User: The target is UPF0301 protein Cpar_0662 from Chlorobaculum parvum.

Target sequence: MDNEFEMLKAGKLLIASANLLESNFKRTVLLMCEHNDEGSIGFILNKPMEFKVCEAISGFDEIDEPLHMGGPVQVDTVHFLHTRGDVIDDAQEVLPGLFWGGDKEQLSYLINTGVIRPSEVRFFLGYAGWSAGQLKDEFEEGSWYTADASNEQVFTDEYERMWSRTVRSKGGDYCLVANSPELPGMN

Starting minibinder: MDEELLEYVERKLGEIEPLVKYAKSVNLPDTFFKHAIEFLKRMIDEAKEAIENGEEDLEELLEKYEKKLQEIQEIFKLKKEEKKKQ

This is the structural model for those sequences.
């Protein structure tokens, strides 16, 4: 019996199964940032937007990286992941050396003064959220796989292959899953 | 009907809609507005071309893009008027 849901925790990846065709999540990989009895919060890692951080967020003129679509909930709010919990107050550690949020004014100042490099931060618009029990039901429907996460995966710019590489990294029959066509009926 | 084109056009609308909402509450730089206007005009041109080639399902999405263009242009115009007062 597969119990991937029971192994889920903050710092794991959620990987949309090949059969999940819902437009917000098909072929996505998410980082789970919060998972508890009240629900779950994650960010999509492989949906860069056409707009750059410096264009869309005041105070971050040095960041020439795309803003990411983090998920469909509260799409007018901005979140960030970073590796500088050593200098950013109030950040929540999700993995060793990987942090969610913190003091945005500190982040802006430290990037603008060169203490934090733009490559150490990634910005997300909106988030993916699940209420209590919802994600468990979706696992029972076969909608998600899980995998271990690394900081490299969070900050990579190789978005187009992220899903297939992450699925393939699980080994075994997942290599066949990773070759599945994105649209139904395709060979 | 081209299902890939419809999905693409719908996905791109989903990228711009939250940014238009964000721009109503946060003062964004001129470069954002210039890029957003260019983006919306490009998507409108692509949707119009597809409709001319028989993709009737895109007419509702075209109207949504045109409305978002008008909204962004209005926000940008008001931003420029505030700068003249300073």
């Amino acid at each position: 019996m597969d119990n991937e849901f029971e192994m889920l925790k903050a710092g794991k990846l959620l990987i949309a199964s090949a059969n999940l065709l819902e437009s917000n999540f098909k072929r996505t990989v998410l980082l789970m940032c919060e998972h508890n009895d009240e629900g779950s919060i994650g960010f999509i890692l492989n949906k860069p937007m056409e707009f750059k951080v410096c264009e869309a967020i005041s105070g971050f003129d040095e960041i020439d990286e795309p803003l990411h679509m983090g998920g469909p909930v509260q799409v007018d709010t901005v979140h960030f992941l970073h590796t500088r919990g050593d200098v950013i107050d109030d950040a929540q550690e999700v993995l060793p050396g990987l942090f969610w949020g913190g003091d945005k004014e500190q982040l802006s100042y430290l990037i603008n003064t060169g203490v934090i490099r733009p490559s150490e931060v990634r910005f997300f618009l909106g988030y993916a959220g699940w209420s209590a029990g919802q994600l468990k039901d979706e696992f029972e429907e076969g909608s998600w796989y899980t995998a271990d996460a690394s900081n490299e995966q969070v900050f990579t710019d190789e978005y187009e292959r992220m899903w297939s590489r992450t699925v393939r990294s699980k080994g075994g029959d997942y290599c066949l899953v990773a070759n599945s066509p994105e649209l139904p009926g395709m060979n | 009907m081209d299902e890939e084109l419809l999905e693409y056009v719908e996905r791109k609308l989903g990228e711009i809609e939250p940014l238009v909402k964000y721009a109503k509450s946060v003062n964004l730089p001129d470069t954002f507005f210039k890029h957003a206007i260019e983006f919306l005009k490009r998507m409108i041109d692509e949707a119009k071309e597809a409709i001319e080639n028989g993709e009737e399902d895109l007419e509702e999405l075209l109207e949504k893009y045109e409305k978002k263009l008008q909204e962004i242009q209005e926000i940008f115009k008001l931003k420029k008027e505030e700068k003249k007062k300073q």

All structures and binding effects here are computed predictions, not measurements.

Binder E15, in helix 1, lies against target M49 and hydrogen-bonds to the E50 backbone. F39, in helix 2, contacts target E50 and F51. Estimate whether E15Y/F39L improves, impairs, or maintains binding.

Reply: It is predicted to impair binding severely, so the starting design stays. The mutant has no reliable bound position, and the two mutations' effects cannot be separated.

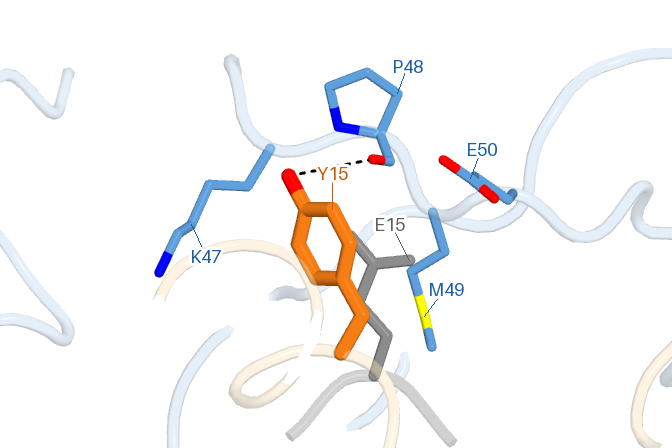
E15Y, with the old side chain gray, the new one orange, and target K47, P48, M49 and E50 blue. Only one of the repeated predictions is pictured each time, with dashes for its possible hydrogen bonds; the discussion ignores those that don't recur across predictions.

User: Binder P18, in helix 1, touches target V75 and L125. Characterise the effect of P18A.

Reply: Favourable: predicted binding improves, and P18A is kept. A18 retains only the V75 contact, while binder Y22 gains packing and a backbone hydrogen bond at target A56. Replacing proline may regularise the helix and seat Y22 better.

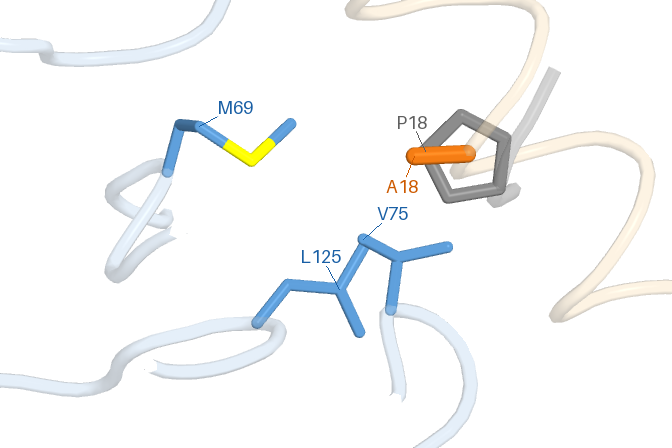
P18A beside target M69, V75 and L125.

User: In helix 1, binder E3 grazes target L183 and P184, and G14 grazes target M69. Does E3S/G14I weaken binding?

Reply: No, predicted binding strengthens, and both mutations carry forward. S3 makes no lasting contact, while I14 rests against target S23. Added packing and the removal of a flexible glycine may help, though neither mutation is tested alone.

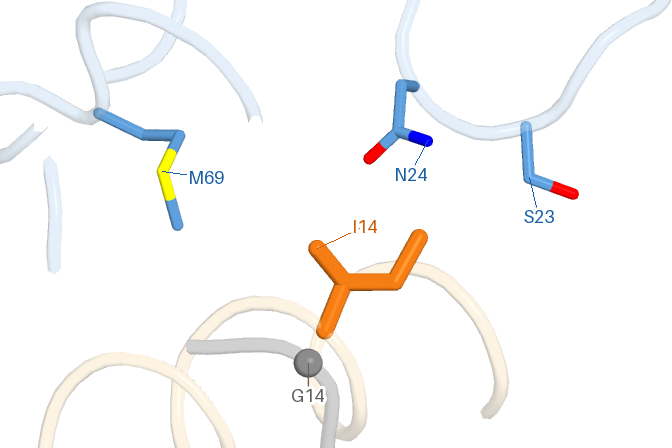
G14I beside target S23, N24 and M69.

User: In helix 2, binder F32 contacts target F51, and R42 brushes target E50. Report the expected outcome of F32H/R42Y relative to the best design so far.

Reply: Binding is expected to be greatly impaired, and the pair is dropped. No dependable complex emerges. Polar histidine may be a poor partner for target F51, but R42Y could also contribute.

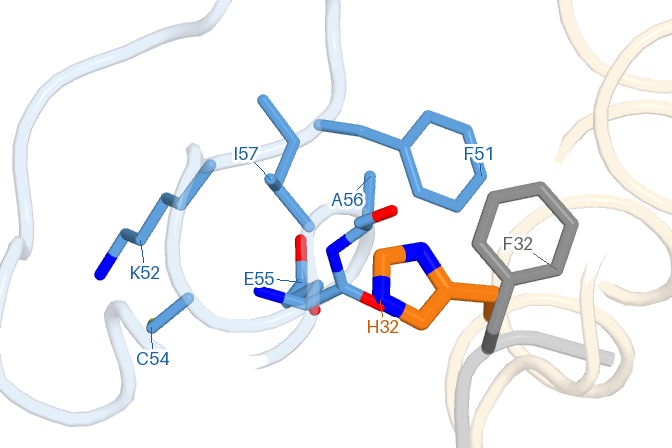
F32H overlaid on the earlier pose, near target F51, E55 and A56.

User: Binder E15 contacts target M49 and E50. Y22, also in helix 1, hydrogen-bonds to target A56 and touches D76, V78 and L125. Estimate whether E15D/Y22A improves, impairs, or maintains binding.

Reply: Modelled binding is badly impaired, so neither is kept. D15 still bonds to the target E50 backbone, but A22 reaches only D76. The binder shifts, gaining contacts at target E50 while losing those at S23 and V75. Losing the broad tyrosine ring is a plausible cause, though the shorter D15 may matter too.

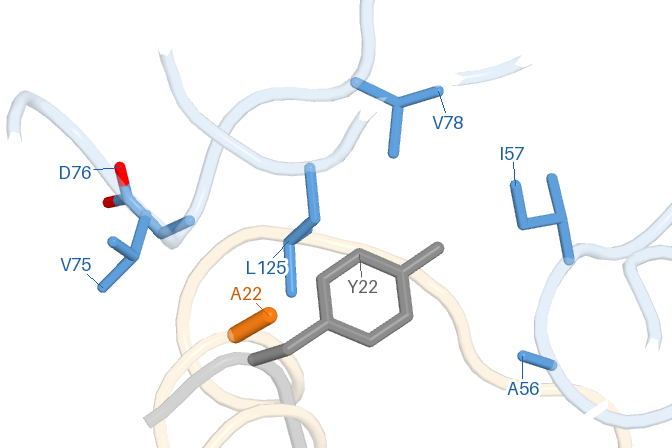
Y22A among target A56, D76, V78 and L125.

User: In helix 1, binder A18 touches target V75, and L19 sits against target M49 and F51. Characterise the effect of A18T/L19Y.

Reply: Very unfavourable: predicted binding suffers, and the mutant is discarded. Its placement is uncertain. Both side chains grow and gain a hydroxyl, which may crowd this nonpolar surface.

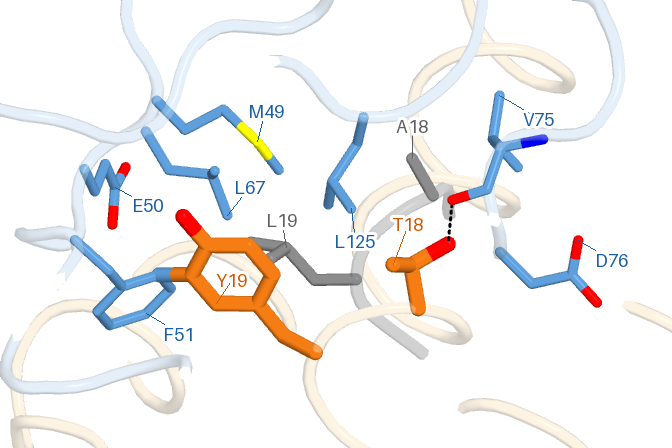
A18T/L19Y near target M49, F51, V75 and L125.

User: Binder E10, in helix 1, skims target S23, and loop residue L28 contacts target A56. Does E10D/L28M make a weaker binder?

Reply: Yes, much weaker in the prediction, so it is set aside. D10 has no stable contact, and M28 still meets A56. Binder I16 and L19 gain packing, but I14 loses target S23 and Y22 loses target A56. Aspartate's poor helix propensity or methionine's different shape might disturb the fit.

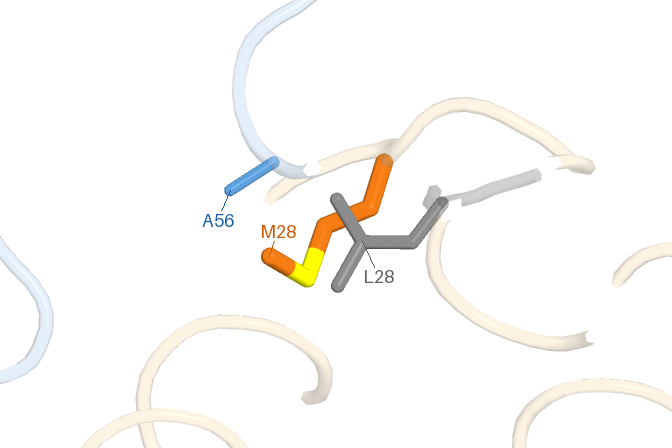
L28M beside target A56.

User: Binder L28 touches target A56, while H35, in helix 2, contacts target E50 and F51 and hydrogen-bonds to E55. Report the expected outcome of L28I/H35A against the best design so far.

Reply: Binding is expected to be impaired, and neither mutation stays. I28 loses steady contact, and A35 keeps only F51. New contacts from binder N27, P29 and T31 apparently fail to offset the lost packing and hydrogen bond.

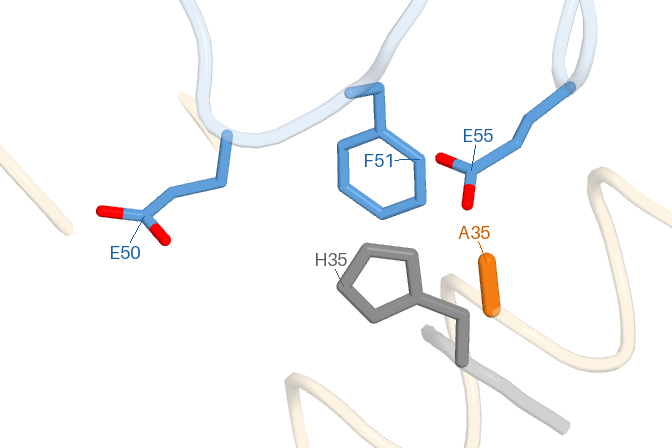
H35A beside target E50, F51 and E55.

User: Binder P29, in the loop, lightly touches target E55. Estimate whether P29L improves, impairs, or maintains binding.

Reply: It sharply impairs predicted binding, leaving no clear bound position, so proline stays. Its faint contact does not explain this. Proline's rigidity may shape the loop between the helices.

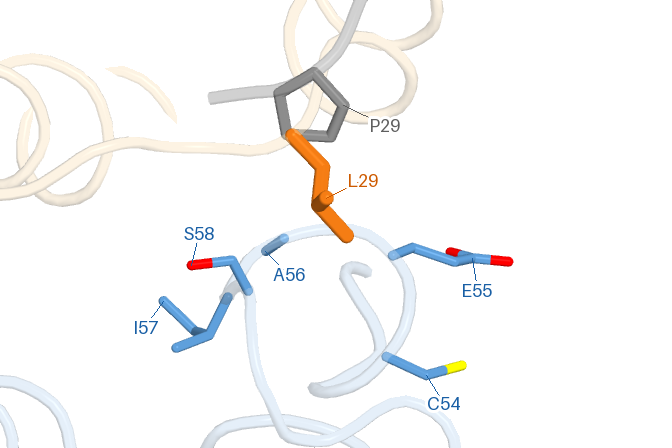
P29L near target E55, A56 and S58.

User: In helix 1, binder R11 grazes target K47, and I14 rests on target S23. Characterise the effect of R11E/I14V.

Reply: Neutral: predicted binding is about the same, and the best design so far stands. E11 forms a salt bridge with K47, while the smaller V14 only brushes target S23, N24 and M69. Better charge pairing may balance poorer packing.

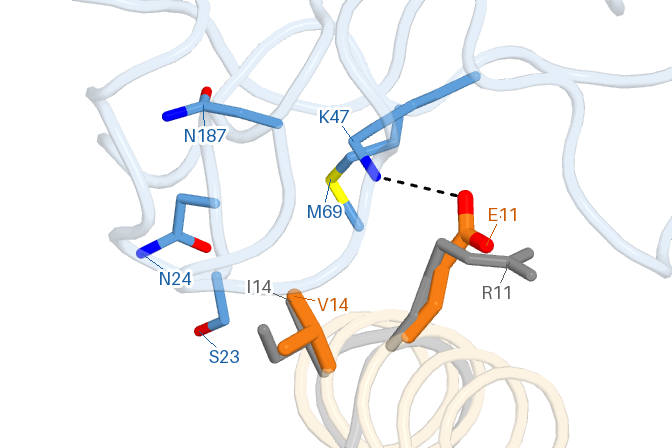
R11E/I14V near target S23, N24, K47 and M69.

User: Binder A18 contacts target V75, and F32 contacts target F51. Does A18Q/F32P weaken binding?

Reply: Yes, predicted binding is far weaker, and both are rejected. No trustworthy bound arrangement appears. Glutamine may be too large at position 18, while proline removes an aromatic ring and could distort helix 2.

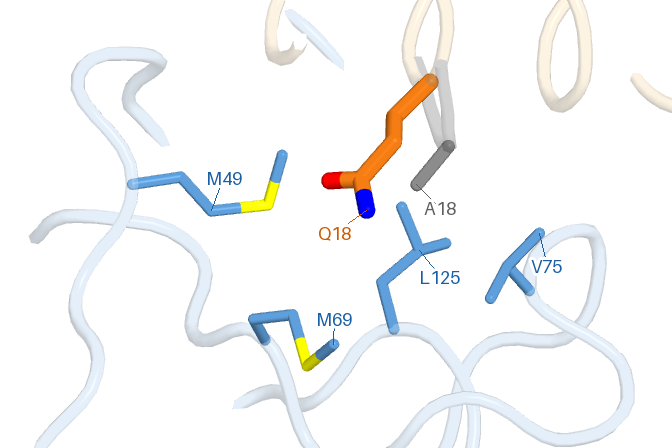
A18Q among target M49, M69, V75 and L125.

User: Binder E15 lies against target M49 and E50, hydrogen-bonding to the latter's backbone. Report the expected outcome of E15F relative to the best design so far.

Reply: Binding is expected to be heavily impaired, so E15 remains. The mutant cannot be placed reliably. A bulky ring probably cannot reproduce the carboxylate's backbone bond, which would also fit the E15Y/F39L result. E15D/Y22A keeps that bond yet fares badly, so the bond alone is not enough.

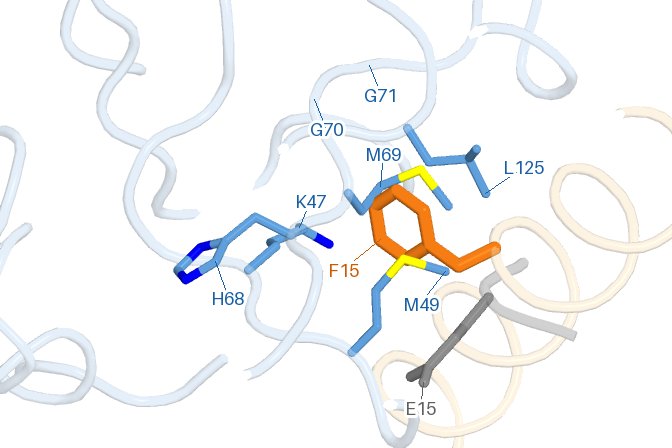
E15F overlaid on the earlier pose, near target K47, M49 and M69.

User: Binder F32 leans on target F51, and R42 just reaches target E50. Estimate whether F32L/R42Y improves, impairs, or maintains binding.

Reply: It greatly impairs modelled binding and is dropped. The complex is poorly defined. Leucine, though hydrophobic, may not replace the ring's flat surface, but R42Y again clouds the comparison.

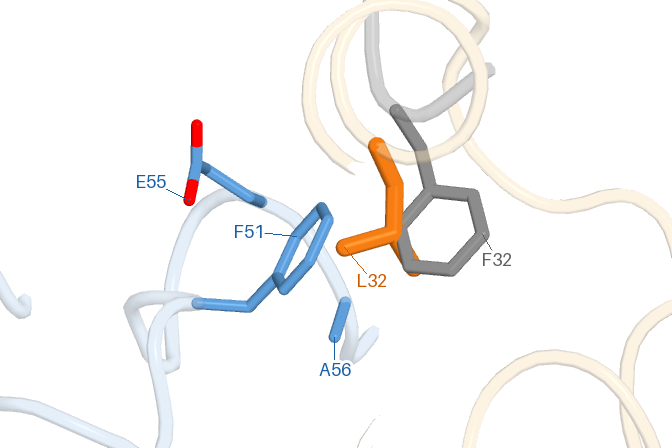
F32L overlaid on the earlier pose, beside target F51, E55 and A56.

User: Binder Y22 spans target A56, D76, V78 and L125, and F32 meets target F51. Characterise the effect of Y22E/F32V.

Reply: Strongly unfavourable for predicted binding, so both rings stay. No convincing binding mode remains. Valine may fall short of F51, and glutamate would bring negative charge near target D76.

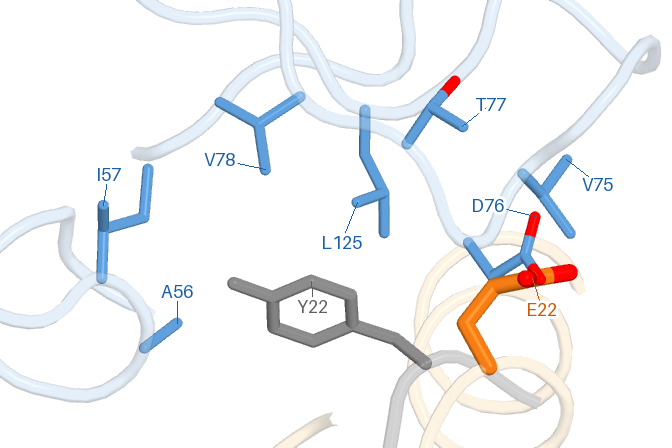
Y22E overlaid on the earlier pose, among target A56, D76, V78 and L125.

User: Binder R11 skims target K47, and F32 rests against target F51. Does R11L/F32L make a weaker binder?

Reply: Yes, it is predicted to be far weaker, with no settled position, and is not kept. Every mutant replacing F32 has fared badly, suggesting that the ring matters, although none changes it alone.

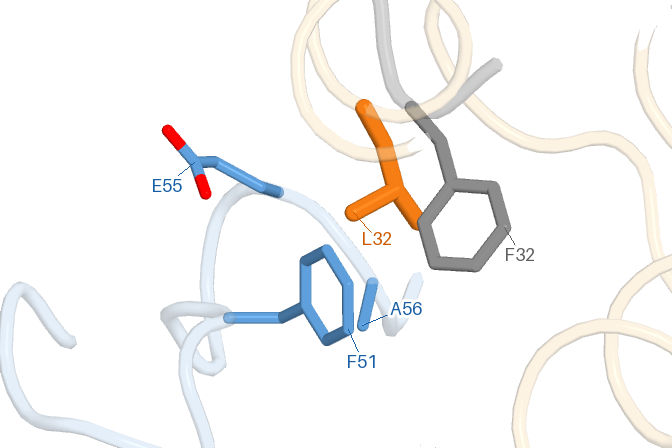
F32L beside target F51, E55 and A56.

User: Binder A18 sits against target V75. Report the expected outcome of A18D relative to the best design so far.

Reply: Binding is expected to be severely impaired, so alanine stays. The mutant finds no well-defined place on the target. Aspartate probably forces a charge against a nonpolar patch. Together with the threonine and glutamine mutants, this suggests that position 18 suits a small, nonpolar side chain.

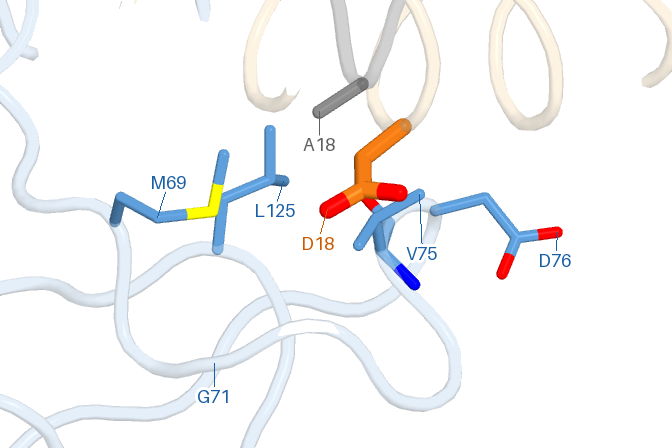
A18D overlaid on the earlier pose, near target M69, V75, D76 and L125.

User: Binder R11 brushes target K47, and K21, also in helix 1, contacts target V75 and D76. Estimate whether R11Q/K21E improves, impairs, or maintains binding.

Reply: Binding is expected to improve, and both are kept. Q11 hydrogen-bonds to target K47 and the S23 backbone. E21 retains V75 but leaves D76, and binder K12 gains packing against target E50. Neutral glutamine may ease repulsion from K47 while adding hydrogen bonds, though its share cannot be separated from that of K21E.

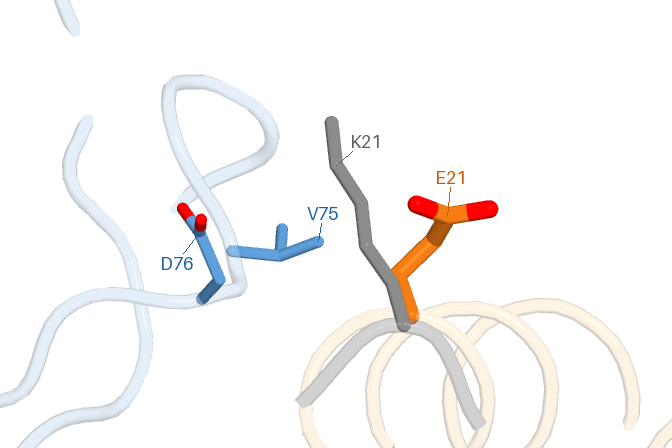
K21E beside target V75 and D76.

User: Which design is best overall?

Reply: It is the one carrying E3S/R11Q/G14I/P18A/K21E. It is predicted to bind far better than the starting design, and its interface is modelled with confidence.

Final sequence: MDSELLEYVEQKLIEIEALVEYAKSVNLPDTFFKHAIEFLKRMIDEAKEAIENGEEDLEELLEKYEKKLQEIQEIFKLKKEEKKKQ

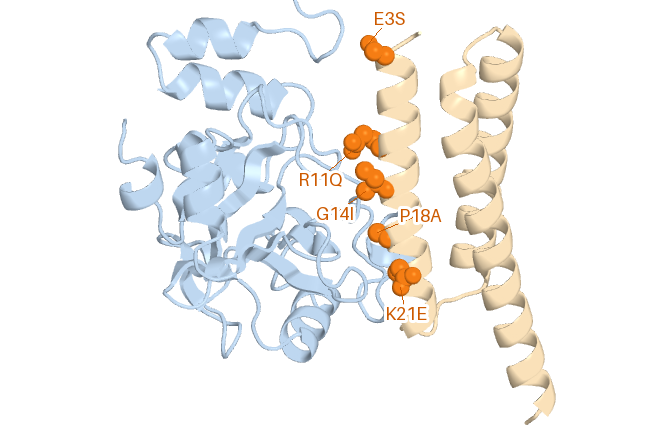
The final complex, with the target pale blue, the binder pale orange, and side chains that differ from the start as orange spheres.

User: What does this target want from a binder?

Reply: The predictions favour nonpolar packing around target F51, supplied by binder L19, F32, A36 and F39, with H35 adding a hydrogen bond to target E55. They also favour glutamate at binder position 15, bonded to the target E50 backbone, a small alanine at 18 against target M69 and V75, and tyrosine at 22 spanning target A56, D76, V78 and L125.

At the edges, the preferred design places isoleucine at 14 against target S23, glutamine at 11 beside target K47, and leucine at 28 on target A56. Binder K12 and R42 form salt bridges with target E50, and binder E7 pairs with target K26.

The clearest things to avoid, each shown by a single mutation, are phenylalanine at 15, aspartate or proline at 18, and leucine in place of the loop's P29. The predictions also disfavour replacing binder Y22 or F32, or enlarging L19, though that evidence comes only from paired mutations.